Scientist: Which surface does this minibinder cover on its target, a bacterial PemK/MazF family toxin?

The target is: MNKGEVWFVEFPLEEDESKSINRPVIVLDENILGVLSVKITKHKARKEDPYDIPIIYWEEASLRLASTARVSKVTLLTKDSFIFKIGNLHPDDLSRIEDMYRKFLKDNGAI

The starting binder is: DIEDKMLLLLGALIIAKKKNKKKKDKKLIKLYASLVSLASKAYKKGKITEKTYNKILSEYKKVQ

Backbone model:
Amino acid sequence: MNKGEVWFVEFPLEEDESKSINRPVIVLDENILGVLSVKITKHKARKEDPYDIPIIYWEEASLRLASTARVSKVTLLTKDSFIFKIGNLHPDDLSRIEDMYRKFLKDNGAI
Amino acid sequence: DIEDKMLLLLGALIIAKKKNKKKKDKKLIKLYASLVSLASKAYKKGKITEKTYNKILSEYKKVQ
């Protein structure tokens, strides 16, 4: 898996990590610890979550619908969670999402 | 940049810790320990700064 790839994965439920739902994600980094991943949803970006980023070039990424990256739902997934590759993000969308991830971490005192 | 990547990973673990408020999470503790191991190797090779290595160690101590 490479940065900027879009994959269909088993994504853990926030309330109970022993359970999962299958959904698309964006790969931010793959390493020996796991795969740093951002949740994608077909719902529109919410005004109350400033870390929701609309995916502008969703068609070029082979997503079926206009979709949103939910940067606040970043998760470190195991490789076993990855089912199949959907496509690749346009570089401009990836750049916006990476910038928002850094902002999200700064806002939470993580970096 | 390996240092930047390690800080972004550390950040994701810090966020995961904040979401898991009620008990020690053995899986999360193991992820931190693995990151400390990687950081130690990178530091010995001169690929990350002492500041970054010490930050990773400090965060690991908070979850034990």

Colleague: It covers the target's helix from Y101 to N108, the tail beyond it, and strands and loops around D29 to L36 and S72 to L76. The binder's first helix makes most contacts, while its second rests on target I32, L33 and L76. Every structure and outcome here is a prediction from modeled complexes, not a measurement.

Scientist: With that binder as the baseline, what does D4->E/K18->R do?

Colleague: Predicted affinity is essentially unchanged, so the baseline stays. Both first-helix edits preserve charge and role: E4 keeps the salt bridge to target R102, and R18 the hydrogen bond to the target's N108 backbone.

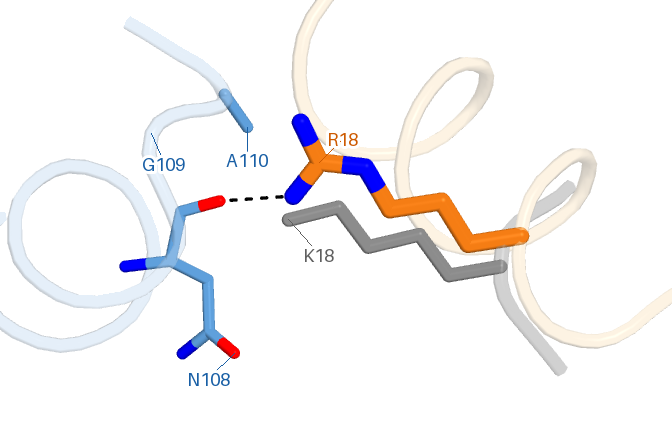
K18->R beside target N108, G109 and A110, with the old side chain gray, the new one orange and target residues blue. In every panel, a dashed line is a polar contact in that particular model; some don't hold up in repeat predictions, and the text doesn't count them.

Scientist: What about D4->Y/L31->M?

Colleague: That is predicted to destabilize the complex. Tyrosine hydrogen-bonds to target R102 and lies against it, but cannot pair with its charge. On the second helix, M31 touches target L76 as leucine did, making the lost salt bridge the likelier cause.

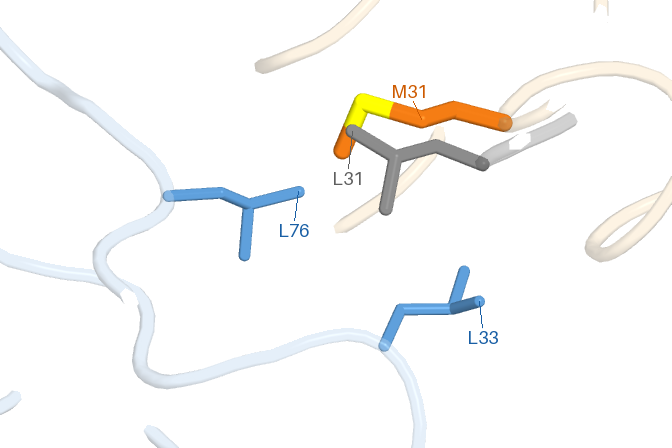
L31->M with target L33 and L76.

Scientist: And L9->K/L31->Q?

Colleague: Predicted affinity decreases. L9 rested on target N31; lysine instead forms a salt bridge with target D29 and reaches L33, G34 and L76. Q31 still meets target L76. Placing polar groups against those leucines may cost more than the new contacts return.

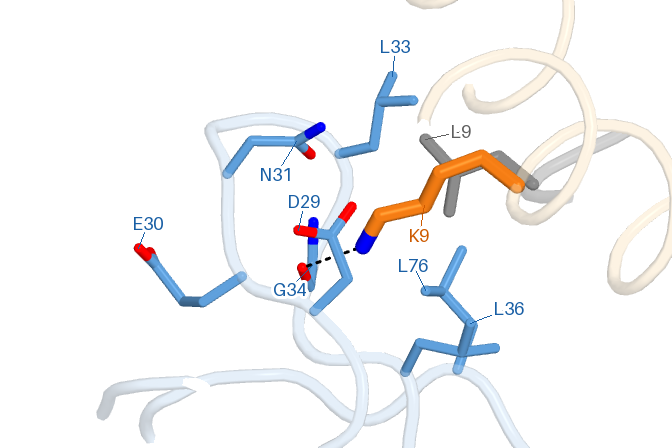
L9->K among target D29, N31, L33, G34 and L76.

Scientist: How does A12->V/S34->A fare?

Colleague: It is less likely to bind, by the model. A12 only grazed the target, whereas valine settles against its L36, V74, T75 and L76. Meanwhile, binder position 34 largely lets go of target L33. Either edit could be responsible.

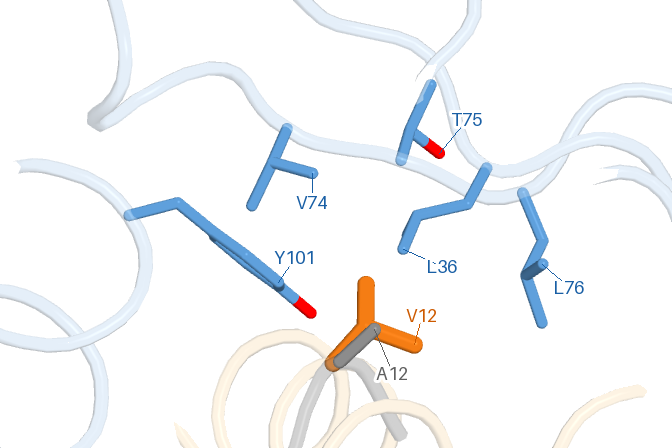
A12->V facing target L36, V74, T75 and L76.

Scientist: What happens with D4->N/D25->Q?

Colleague: Predicted affinity falls. Neutral asparagine gives up the salt bridge to target R102, and a new one between binder K24 and target E17 apparently cannot compensate. Position 25, in the binder's loop, has no lasting contact either way.

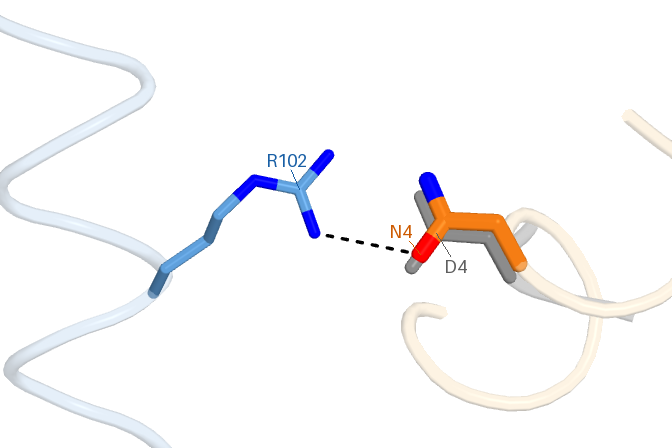
D4->N beside target R102.

Scientist: Suppose the design is L8->W/I14->V/K18->V/K19->H?

Colleague: The complex is predicted to be destabilized. W8 keeps target Y101 and trades R102 for L28, L36 and E98, while binder D4 loses its salt bridge. V14 leaves target A110, and both lysines' hydrogen bonds, to the target backbone at N108 and S72, disappear. No single loss can be blamed.

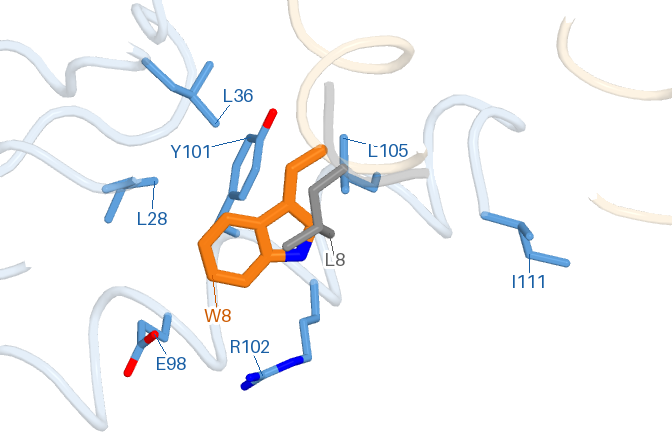
L8->W among target L28, L36, E98, Y101 and R102.

Scientist: And K18->Y/K19->E?

Colleague: By the model, binding becomes less likely. The binder sits differently, with Y18 hydrogen-bonding to target D29 instead of N108, and E19 finding no steady partner. The lysines' bonds to the target backbone may help position the helix.

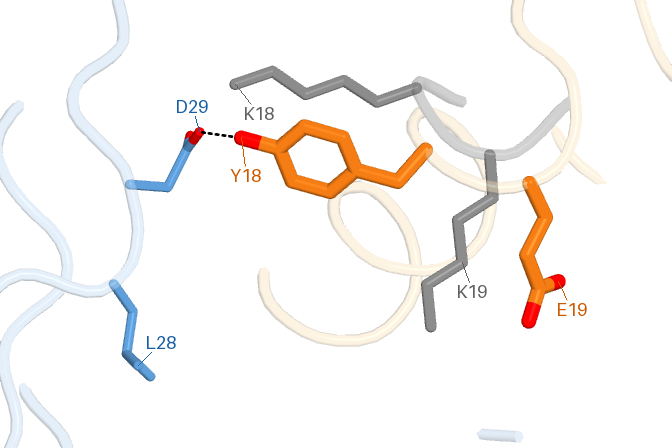
K18->Y/K19->E near target L28 and D29, with the old binder laid onto the new pose.

Scientist: What does G11->T/K19->R give?

Colleague: A large decrease in predicted affinity. Threonine engages target L36 and Y101 where glycine made only glancing contact, and R19 bonds to target T75 and L76 instead of S72. The binder shifts, pulling its I15 off target F104 and N108. Perhaps position 11 has little room for a side chain.

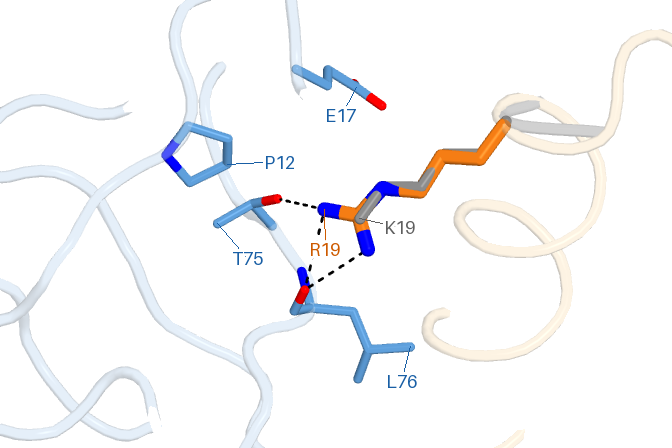
K19->R near target T75 and L76, with the old binder laid onto the new pose.

Scientist: How about K19->E/S34->Q?

Colleague: This pair is predicted to destabilize the complex. E19 trades the bond to target S72 for a salt bridge with K73, but approaches the target's E14, which probably repels it. Q34 stays on target L33, while binder I15 exchanges target N108 for V74.

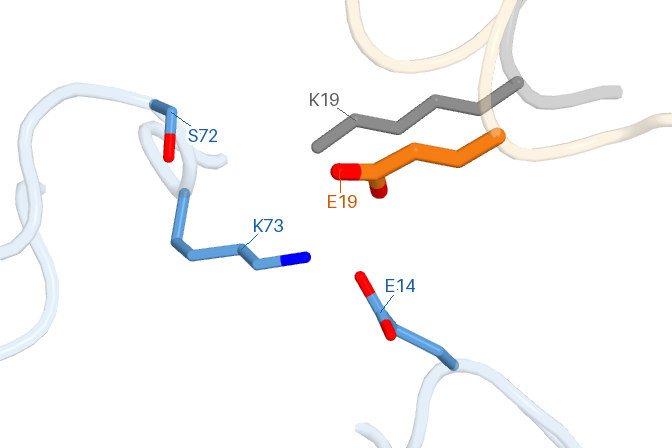
K19->E with target E14, S72 and K73.

Scientist: And I15->S/K19->M?

Colleague: Predicted affinity goes down. Isoleucine lay against target F104 and N108; serine keeps F104 and hydrogen-bonds to the target backbone at S72 and V74. M19 touches target E14 and K73 without lysine's hydrogen bond. Losing nonpolar bulk at position 15 may contribute.

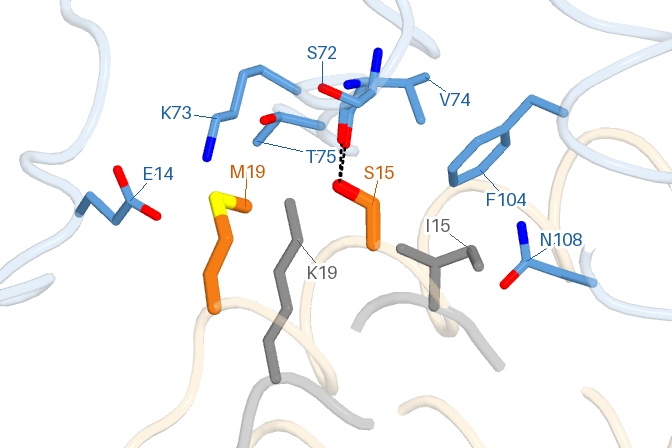
I15->S/K19->M among target E14, S72, K73, V74 and F104.

Scientist: What comes of A12->V/L13->N/I14->E/L35->R?

Colleague: The design is far less likely to bind, by the model. It has no reliable placement, so contacts cannot explain the result. Plausibly, polar and charged side chains are poor replacements for hydrophobic ones near target L76, A110 and L33.

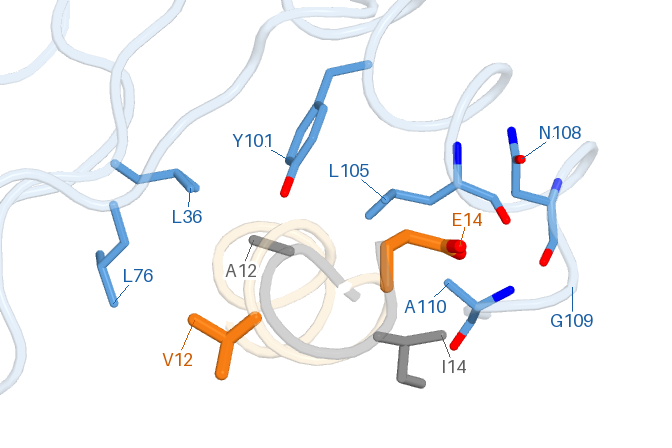
A12->V/I14->E near target L36, L76 and A110, with the variant laid onto the earlier design's pose.

Scientist: What about K5->R/M6->I?

Colleague: That is predicted to stabilize the complex, and it becomes the baseline. Arginine keeps lysine's salt bridge to target D29 and adds a hydrogen bond to the E30 backbone, as its broad guanidinium group allows. Position 6 has no steady contact before or after, so R5 is the likelier contributor, though it is not isolated.

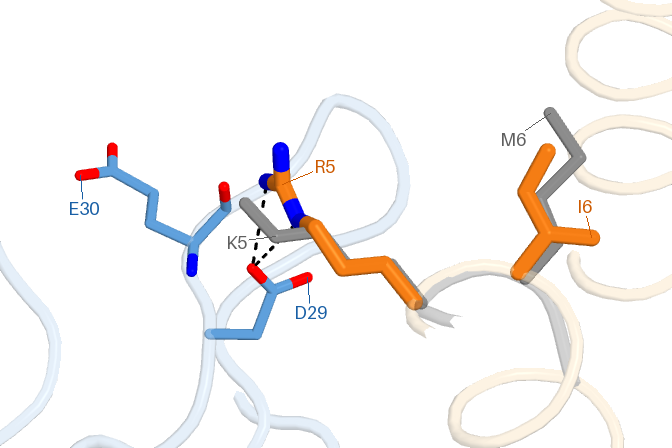
K5->R/M6->I with target D29 and E30.

Scientist: From there, what does D4->N/R5->N do?

Colleague: Predicted affinity decreases sharply. The asparagines merely brush target R102 and D29, losing both salt bridges and the E30 backbone bond. This suggests that polarity cannot substitute for charge here.

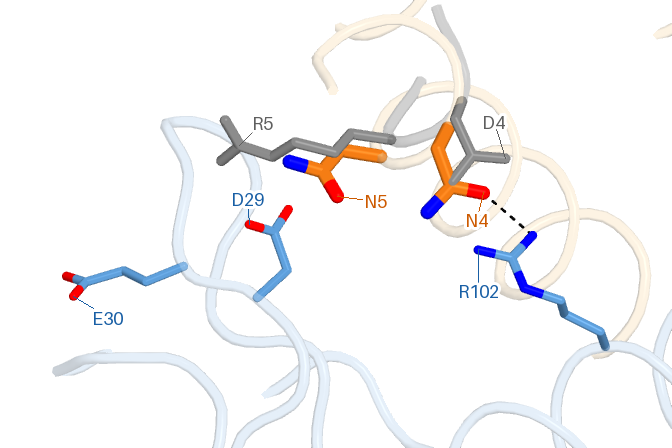
D4->N/R5->N beside target D29, E30 and R102.

Scientist: And L9->Y/L35->F?

Colleague: The model makes this design less likely to bind. Y9 keeps target N31 and adds hydrogen bonds along D29 to N31, while F35 stays on target L33. However, binder D4 and L8 both lose target R102, which may outweigh the gains.

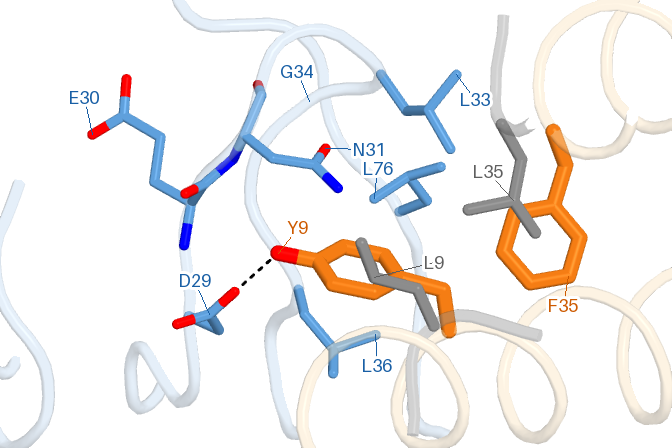
L9->Y/L35->F among target D29, E30, N31 and L33.

Scientist: How does I15->L/L38->I fare?

Colleague: It is predicted to destabilize the complex greatly. L15 retains target F104, L105 and N108, and I38 gains contact with target I32 and L33, although binder S34 loses L33. These contacts hardly explain so large an effect; side-chain branching may matter.

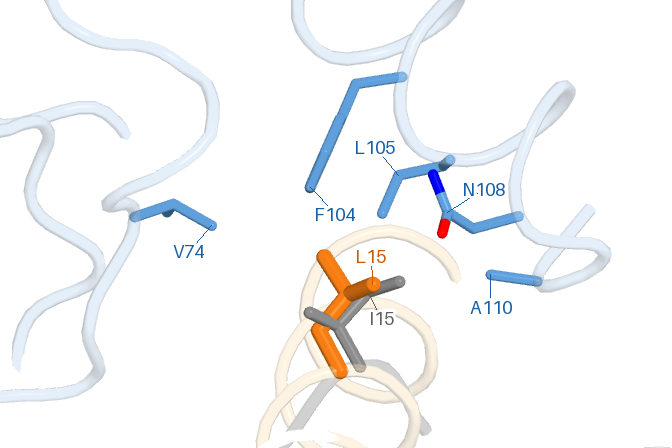
I15->L against target F104, L105 and N108.

Scientist: What happens with A12->F/A39->G?

Colleague: Predicted affinity increases, and both edits join the baseline. Phenylalanine spans target L36, V74, T75 and L76, a largely nonpolar patch that alanine scarcely reached. Valine met the same residues in a design that fared worse, so the ring may fill the space better, though the accompanying edits differ. Position 39 makes no steady contact either way.

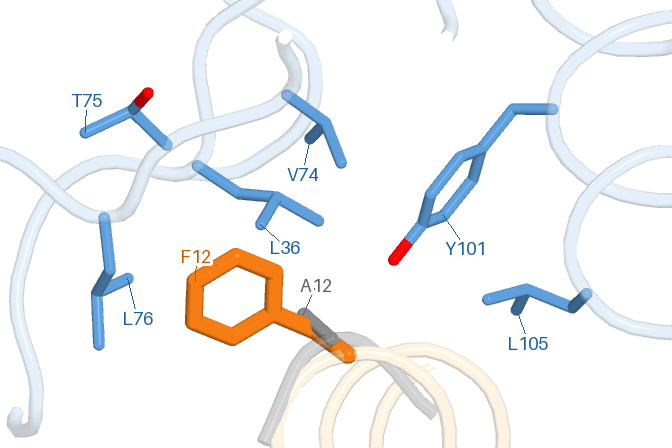
A12->F facing target L36, V74, T75 and L76.

Scientist: And D4->E/I14->L/K18->R/S37->K?

Colleague: This design is more likely to bind, by the model, and becomes the baseline. E4, L14 and R18 keep target R102, A110 and N108 respectively, and K37 now grazes target I32. Binder L8 loses its hydrogen bond to target Y101 but gains I111, and binder L13 gains target L33. Since D4->E/K18->R made little difference earlier, the other edits or the changed background may be responsible.

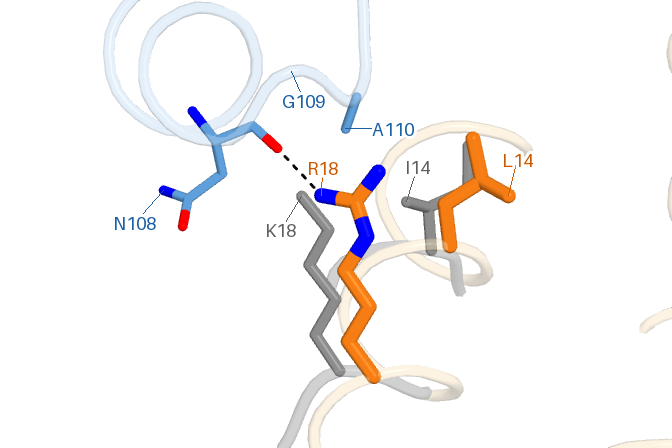
I14->L/K18->R beside target N108, G109 and A110.

Scientist: What about R5->A/F12->Y/K19->Q/L31->E?

Colleague: Predicted affinity drops steeply. Alanine abandons target D29 and E30, and the binder shifts. Y12 slides from target V74 and T75 toward D29, N31 and L33, Q19 bonds to the target's L76 backbone, and E31 leaves that leucine for target I32. Losing arginine's anchor and putting charge on a hydrophobic patch could both contribute.

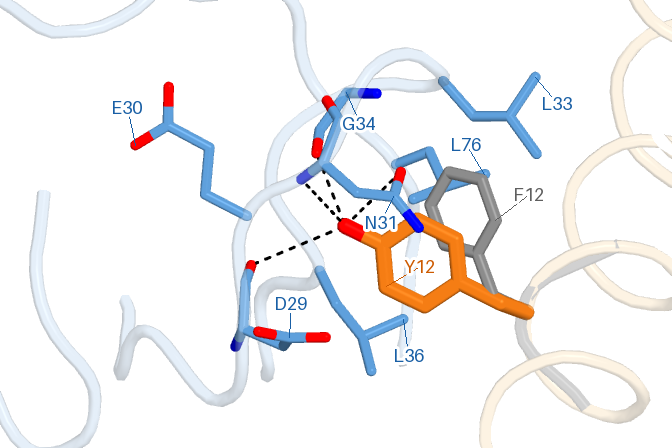
F12->Y near target D29, N31, L33, L36 and L76, with the old binder laid onto the new pose.

Scientist: Which design is best overall?

Colleague: The one carrying D4->E/K5->R/M6->I/A12->F/I14->L/K18->R/S37->K/A39->G. Its predicted affinity is far above the starting binder's, and its interface is modeled with confidence.

Its sequence is: DIEERILLLLGFLLIAKRKNKKKKDKKLIKLYASLVKLGSKAYKKGKITEKTYNKILSEYKKVQ

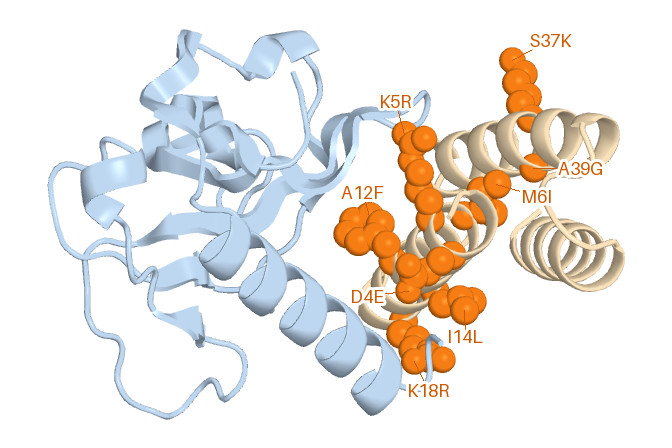
The whole final complex, with the target pale blue, the binder pale orange and side chains that differ from the start as orange spheres.

Scientist: So what does this target want from a binder?

Colleague: The predictions favor a hydrophobic helix face flanked by charged anchors. At one end, that means an acid at binder position 4 for target R102, and arginine at 5 for target D29 and E30. At the other, lysine or arginine at 18 reaches the target's N108 backbone.

Between them, the favored side chains are leucines at 8 and 9, phenylalanine at 12 against target L36 and V74 to L76, leucine or isoleucine at 14 on target A110, and isoleucine at 15 against target F104 and L105. The binder's second helix covers target I32, L33 and L76 with its L31, S34 and L35.

The predictions disfavor neutralizing positions 4 and 5, enlarging G11, replacing K19, or making the hydrophobic face polar, though each warning rests on combined edits. They also caution against gaining new contacts at the expense of existing anchors.